Interviewer: What is the target, and where does the binder sit?

Designer: It is a PDZ domain of NRFL-1, a Na(+)/H(+) exchange regulatory cofactor-like protein from Caenorhabditis elegans. A 94-residue minibinder lays its last strand in the peptide-binding groove, while its helices cover a neighbouring, partly hydrophobic face. All structures and outcomes here are computed, not measured.

Interviewer: The target sequence is: RLCVVEKLNGENEYGYNLHAEKGRGQFVGTVDPDSPAERGGLITGDRIFAVNGHSIIGENHKKVVERIKANPNRCEMLVISEE

The starting binder is: SIELTPEEEARLTPEVRRVLELLRRLGPERVLFEYYKRRGPEEEDRLFREEVREVMREMRERRRRGERRAAKRLKAGWTVVRRRGGRYVLVTRL

Co-folded model of the target and the binder:
């Protein structure tokens, strides 16, 4: 899925945690109810493969966070849910 | 399955389009496996451990500045190290 997560007026956070483990990539942890992340369709456990038009496979956690924060109010992500 | 609208597909960069094609053909587990196989498990471990050490240093610095209990929830933009089943997990609040 291609999720667009966008903060609206007065929102200061996307409302989720980003996780990284060795060899497992970057994935979504807790998603707050009624948050920009929930509205954008992020689901706990989603693995992230691209951010804002860039592959993030193989990038470290800090770099991925930087890409997410590059636009302070909007982030586009390619994610895959585990089933 | 990885389904995008035609408009979404049109907005993909060439880099992301290539990633999507691989995901559709191989699935996410195989894509990650092939990437980490090419890098090598020792190099991946070293890079990840170095990042963990950097975050641990930041956590100690926060504690020294009196931010030891920056609430039970992470502050926005903060990264911490947690352990899950004997492995380190980096977590950032966004």
């Amino acid at each position: 899925r291609l999720c667009v997560v966008e903060k609206l007026n007065g929102e200061n956070e996307y409302g989720y945690n980003l996780h990284a483990e060795k060899g497992r990539g970057q994935f979504v942890g807790t998603v707050d109810p009624d948050s920009p992340a929930e509205r954008g369709g992020l689901i706990t456990g989603d693995r992230i493969f691209a951010v804002n038009g860039h592959s993030i496979i193989g990038e470290n956690h800090k770099k991925v966070v930087e890409r997410i924060k590059a636009n302070p109010n909007r982030c586009e992500m390619l994610v895959i849910s585990e089933e | 399955s990885i389904e995008l609208t035609p408009e979404e597909e049109a907005r993909l960069t060439p880099e992301v389009r290539r990633v999507l094609e691989l995901l559709r053909r191989l699935g996410p587990e195989r894509v990650l496996f092939e990437y980490y196989k090419r890098r090598g498990p020792e190099e991946e471990d070293r890079l990840f451990r170095e990042e963990v050490r950097e975050v641990m240093r930041e956590m100690r610095e926060r504690r020294r500045r009196g931010e030891r209990r920056a609430a039970k929830r992470l502050k926005a933009g903060w990264t911490v190290v947690r352990r899950r089943g004997g492995r380190y997990v980096l977590v950032t609040r966004l």

What happens in the first trial, L20V+E44M?

Designer: Computed binding goes up, making this the incumbent, the design that edits now build on. In binder helix 2, the smaller Val20 keeps leucine's contact with target Leu78. In helix 4, Glu44 only grazes target Lys22, and Met44 has no stable partner. These contacts don't explain the gain.

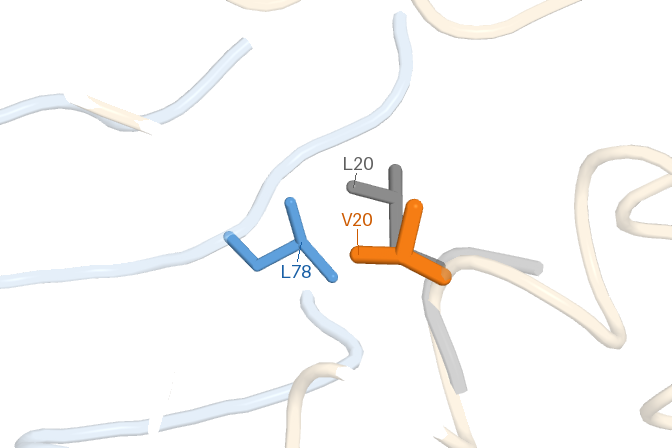
L20V beside target Leu78, with the old side chain gray, the new one orange and target residues blue. In every panel, a dashed line is a polar contact in that particular model; a bond that most other predictions lack is treated as absent in the text.

Interviewer: And Y35H+L94Y?

Designer: It underperforms in silico and is dropped. His35, in binder helix 3, still meets target Ile57 and Gly58. The binder's terminal residue keeps its backbone hydrogen bonds but trades contact with target Lys69 for Tyr14 and Val65. That largely hydrophobic pocket may prefer leucine to a bulkier, more polar ring, though either substitution could be responsible.

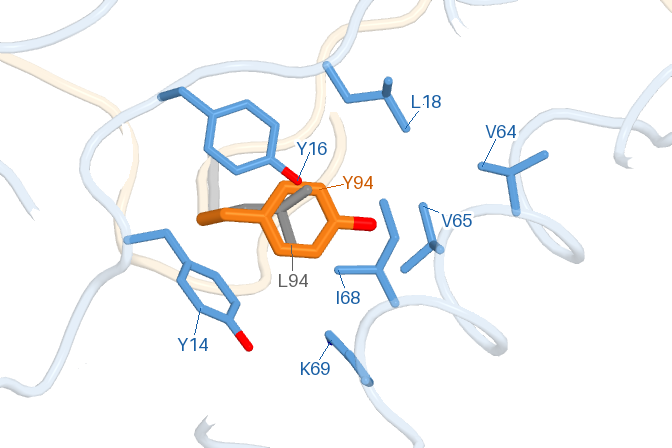
L94Y among target Tyr14, Tyr16, Leu18, Val65, Ile68 and Lys69.

Interviewer: What about E51I+G77M?

Designer: The pair is predicted to be deleterious. Glu51, in binder helix 4, hydrogen-bonds to the backbone of target His61 and Lys62. Isoleucine's side chain cannot, and retains only the contact with target Asn60, a likely cost. Binder position 77, in strand 1, just brushes target Lys69 either way.

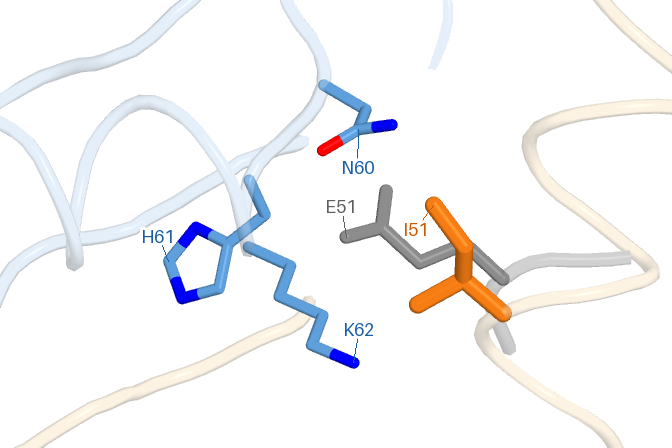
E51I with target Asn60, His61 and Lys62.

Interviewer: How does E8Q+Y35N fare?

Designer: It outperforms the incumbent in silico, and both substitutions stay. Gln8, in binder helix 1, remains against target Leu2, which binder Leu4 now also reaches. The smaller Asn35 keeps target Ile57 but leaves Gly58, whose backbone gains a hydrogen bond from binder Arg39. The benefit may come from these neighbours settling in.

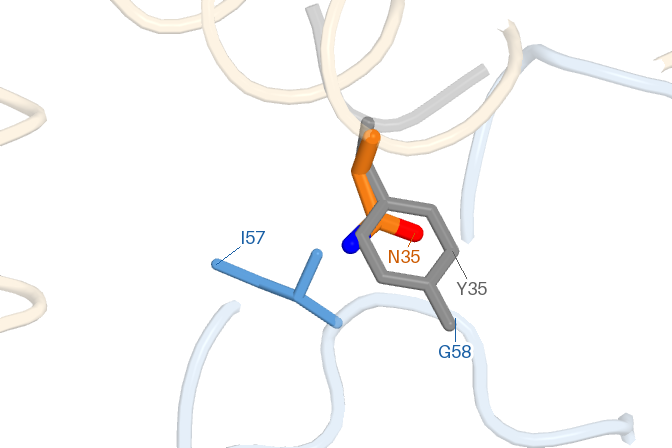
Y35N near target Ile57 and Gly58.

Interviewer: Then Q8E+R39K?

Designer: Computed binding goes down. Lys39, in binder helix 3, loses arginine's hold on target Gly58, perhaps for lack of reach. Binder Glu8 still touches target Leu2, but binder Leu4 no longer does. Both contacts gained in the previous trial disappear.

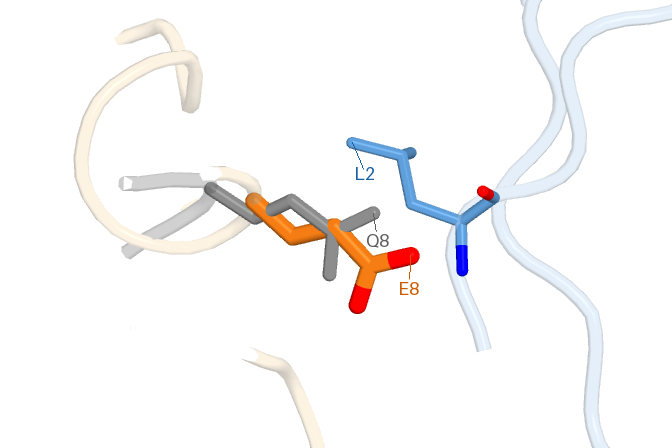
Q8E beside target Leu2.

Interviewer: What does Q8N+R93K do?

Designer: It is predicted to be strongly deleterious. Arg93, in the binder's last strand, forms salt bridges with target Glu13 and Asp32 and rests against Gly15; lysine keeps only the Asp32 bridge. Binder Asn8 still contacts target Leu2. This trial cannot apportion the loss.

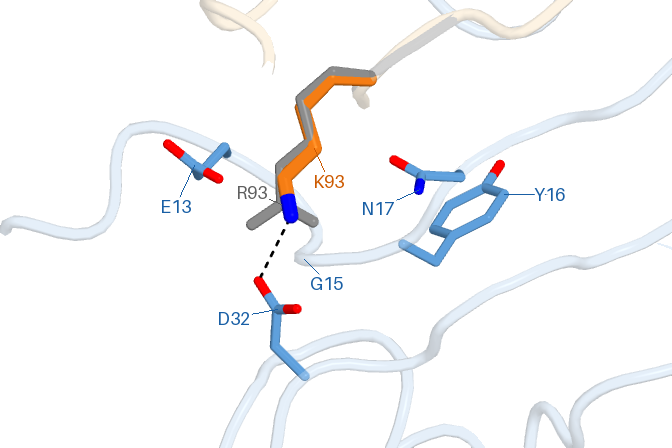
R93K with target Glu13, Gly15 and Asp32.

Interviewer: And E29D+R93Q?

Designer: That is predicted to be neutral, so the incumbent stands. Asp29, in binder helix 3, is shorter than glutamate but preserves the salt bridge to target Arg47. Binder Gln93 exchanges its salt bridges for a hydrogen bond to the backbone of target Tyr16. Those bridges may be dispensable, or the substitutions may offset each other.

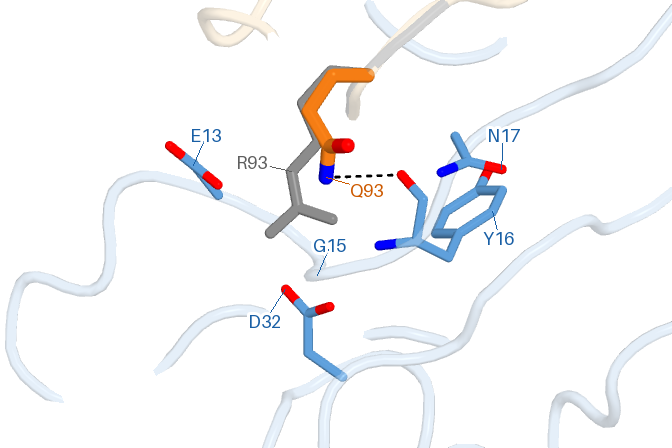
R93Q with target Glu13, Tyr16 and Asp32.

Interviewer: What comes of G77D+V91K?

Designer: Computed binding hardly moves, and neither is kept. Binder Asp77 gains a salt bridge to target Lys69, while Lys91, in the last strand, lies against target Asn17 and His19 as valine does. A new charge pair may barely repay the cost of shedding water.

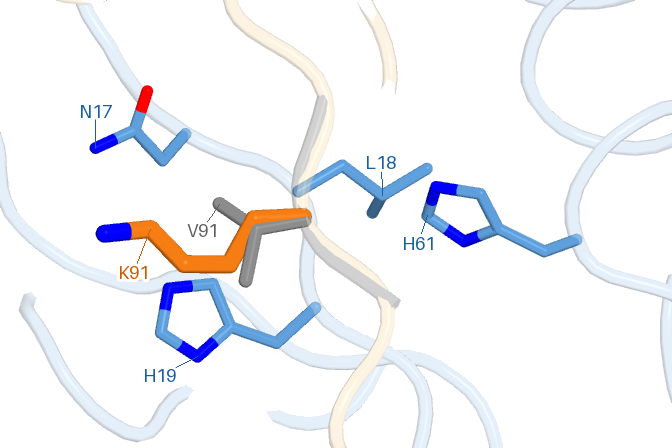
V91K near target Asn17, Leu18, His19 and His61.

Interviewer: How about E15N+L23F?

Designer: It underperforms badly in silico. Both positions lie in binder helix 2. Glu15 leans on target His54 and Ser55 and hydrogen-bonds to the latter's backbone, whereas the shorter asparagine scarcely reaches. Phe23 keeps leucine's contacts with target Phe49 and Ile80, but binder Pro28 loses Phe49, suggesting crowding by the ring.

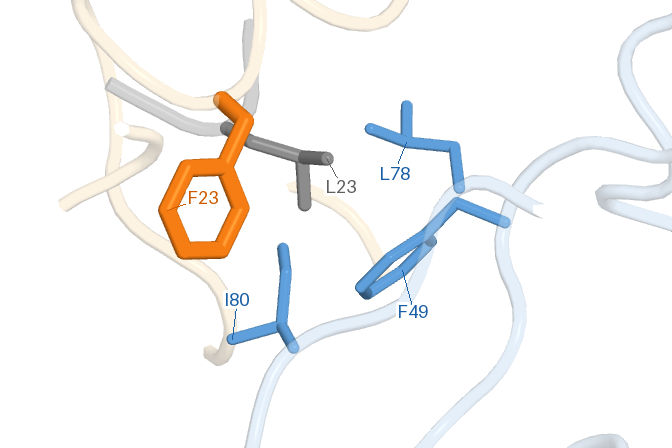
L23F with target Phe49, Leu78 and Ile80.

Interviewer: And L90F+R93V?

Designer: The prediction is neutral, leaving the incumbent in place. Phe90, in the binder's last strand, keeps the backbone hydrogen bond to target Ala20 and now nestles against it, while binder Phe48 loses that contact. Val93 gives up arginine's salt bridges, though one appears between binder Glu58 and target Lys62. Gains and losses may cancel.

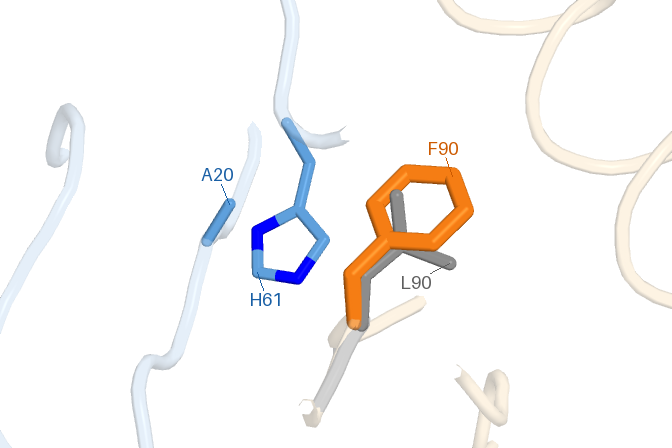
L90F beside target Ala20 and His61.

Interviewer: What happens with Q8L+F48Q?

Designer: Computed binding falls sharply. Phe48, in binder helix 4, spreads its ring across target Ala20, Glu21 and Lys22; polar glutamine keeps only Lys22. Binder Leu8 hardly meets target Leu2, and binder Leu4 loses it. Either thinned patch could account for the fall.

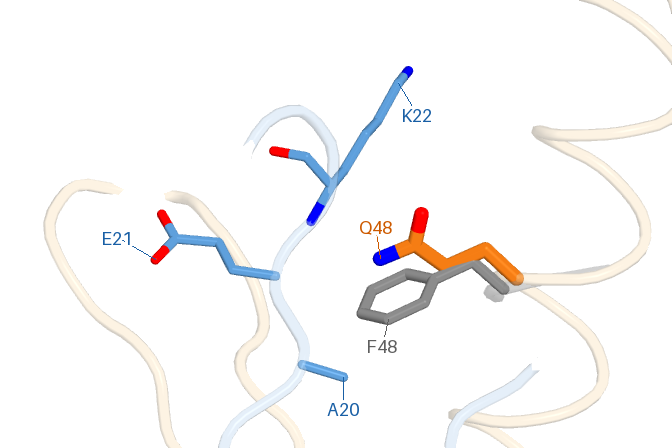
F48Q with target Ala20, Glu21 and Lys22.

Interviewer: And E3N+R93A?

Designer: Computed binding is essentially unchanged, so neither carries forward. Binder position 3, in the opening loop, only skims target Arg1 with either residue. Binder Ala93 cannot bridge to target Glu13 or Asp32, further suggesting that those charge pairs add little. That casts suspicion on Q8N in the Q8N+R93K trial, without isolating it.

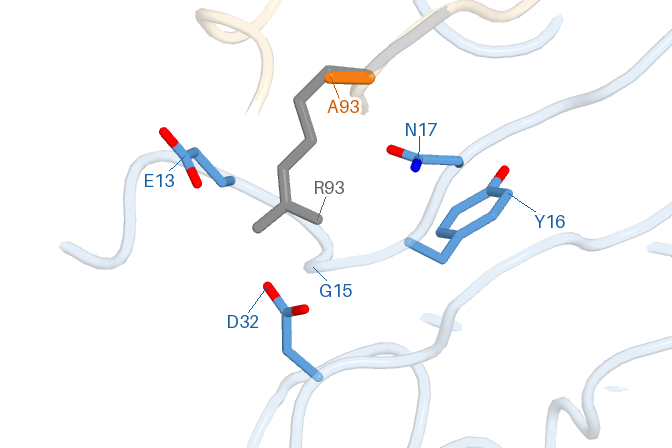
R93A with target Glu13, Tyr16, Asn17 and Asp32.

Interviewer: What about I2V+E29D?

Designer: It is predicted to be beneficial and becomes the incumbent. Val2, in the binder's opening loop, retains the hydrophobic contact with target Ile80. Binder Asp29 keeps the salt bridge to target Arg47, with less packing. Shorter side chains seem sufficient, but the contacts don't show why they help.

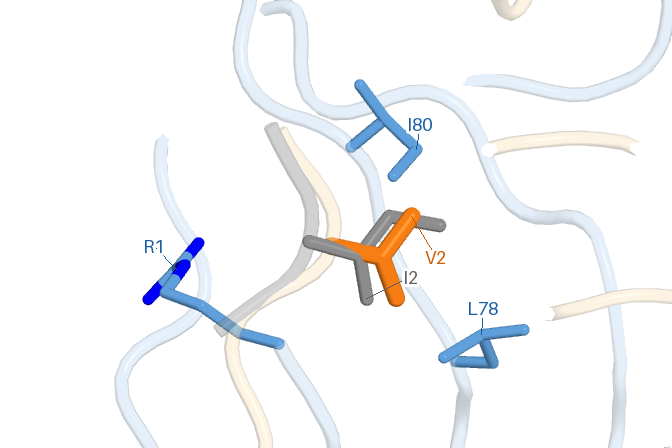
I2V near target Arg1, Leu78 and Ile80.

Interviewer: How does P28K+F48L do?

Designer: It underperforms by a wide margin in silico. Pro28, in binder helix 3, sits against target Arg47, Phe49 and Ile80, and flexible, charged lysine holds none of them. Binder Arg11, Thr13 and Glu15 also lose contacts. Leu48 keeps phenylalanine's partners, so position 28 is the likelier cause.

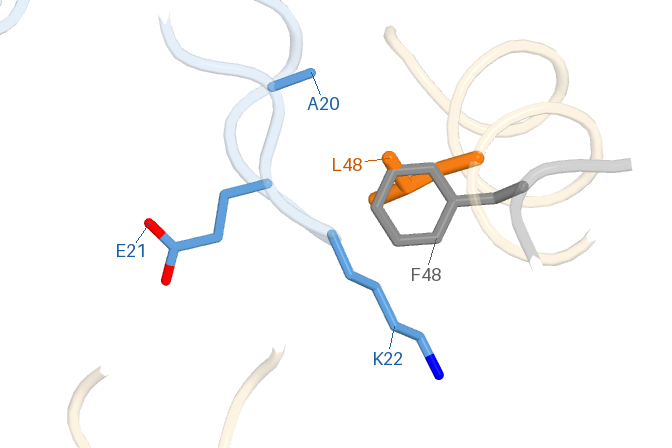
F48L with target Ala20, Glu21 and Lys22.

Interviewer: And Q8N+L90T?

Designer: Computed binding drops steeply. The incumbent's Gln8 touches target Leu2 and hydrogen-bonds to its backbone; the shorter asparagine does neither. Binder Thr90 keeps leucine's contacts, but binder Phe48 loses target Ala20, and binder Asp45 no longer rests on target Lys22. Both regions may contribute.

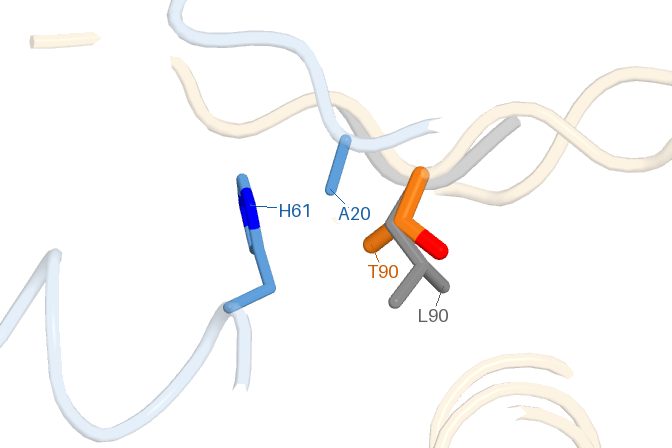
L90T beside target Ala20 and His61.

Interviewer: What of R39Y+L90R?

Designer: The pair is predicted to be highly deleterious. Binder Arg39 now only brushes target Ile57 and Gly58, so tyrosine has little to lose. Binder Arg90 keeps the strand pairing and presses against target Ala20, while binder Phe48 loses target Ala20 and Glu21. The long, charged side chain may disturb that packing.

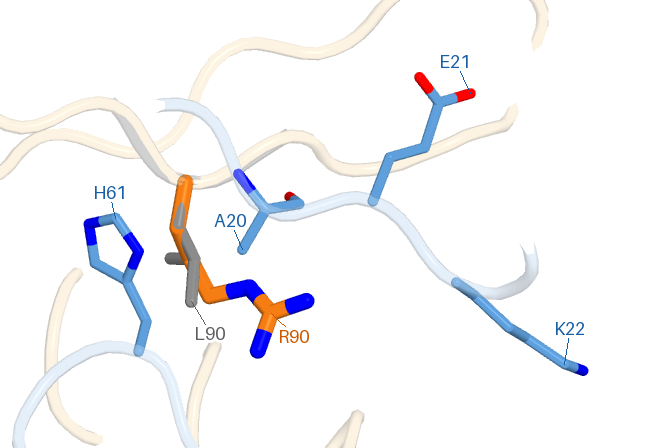
L90R with target Ala20, Glu21, Lys22 and His61.

Interviewer: Which design is best overall?

Designer: The one carrying I2V+E8Q+L20V+E29D+Y35N+E44M. It far outperforms the start in silico, with a confidently predicted interface. Its sequence is: SVELTPEQEARLTPEVRRVVELLRRLGPDRVLFENYKRRGPEEMDRLFREEVREVMREMRERRRRGERRAAKRLKAGWTVVRRRGGRYVLVTRL

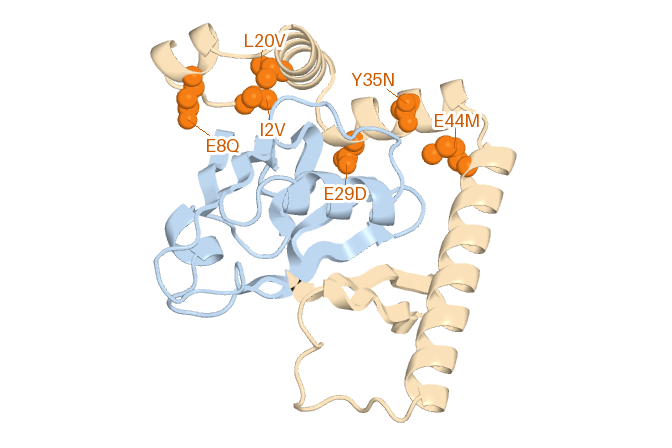
The final complex, with the target pale blue, the binder pale orange and side chains that differ from the start as orange spheres.

Interviewer: So what does this target want from a binder?

Designer: The substitutions come in pairs, so individual preferences are inferences. In the groove, the predictions favor a strand paired through binder Leu90, Thr92 and Leu94, with the terminal leucine in the hydrophobic pocket. Alongside, they favor hydrophobic binder Phe48 over target Ala20 to Lys22, and binder Glu51 accepting backbone hydrogen bonds.

On the neighbouring face, they favor compact nonpolar residues at binder positions 2, 20, 23 and 28 against target Phe49, Leu78 and Ile80. Around these, binder Gln8 and Glu15 are long enough to reach the target backbone, and binder Asp29 pairs with target Arg47.

Salt bridges from binder positions 77 and 93 appear optional. Designs fare worse in the predictions when they shorten binder residue 8 or 15, enlarge 23 or 94, remove the carboxylate at 51, or put polar or charged side chains at 28, 48 or 90.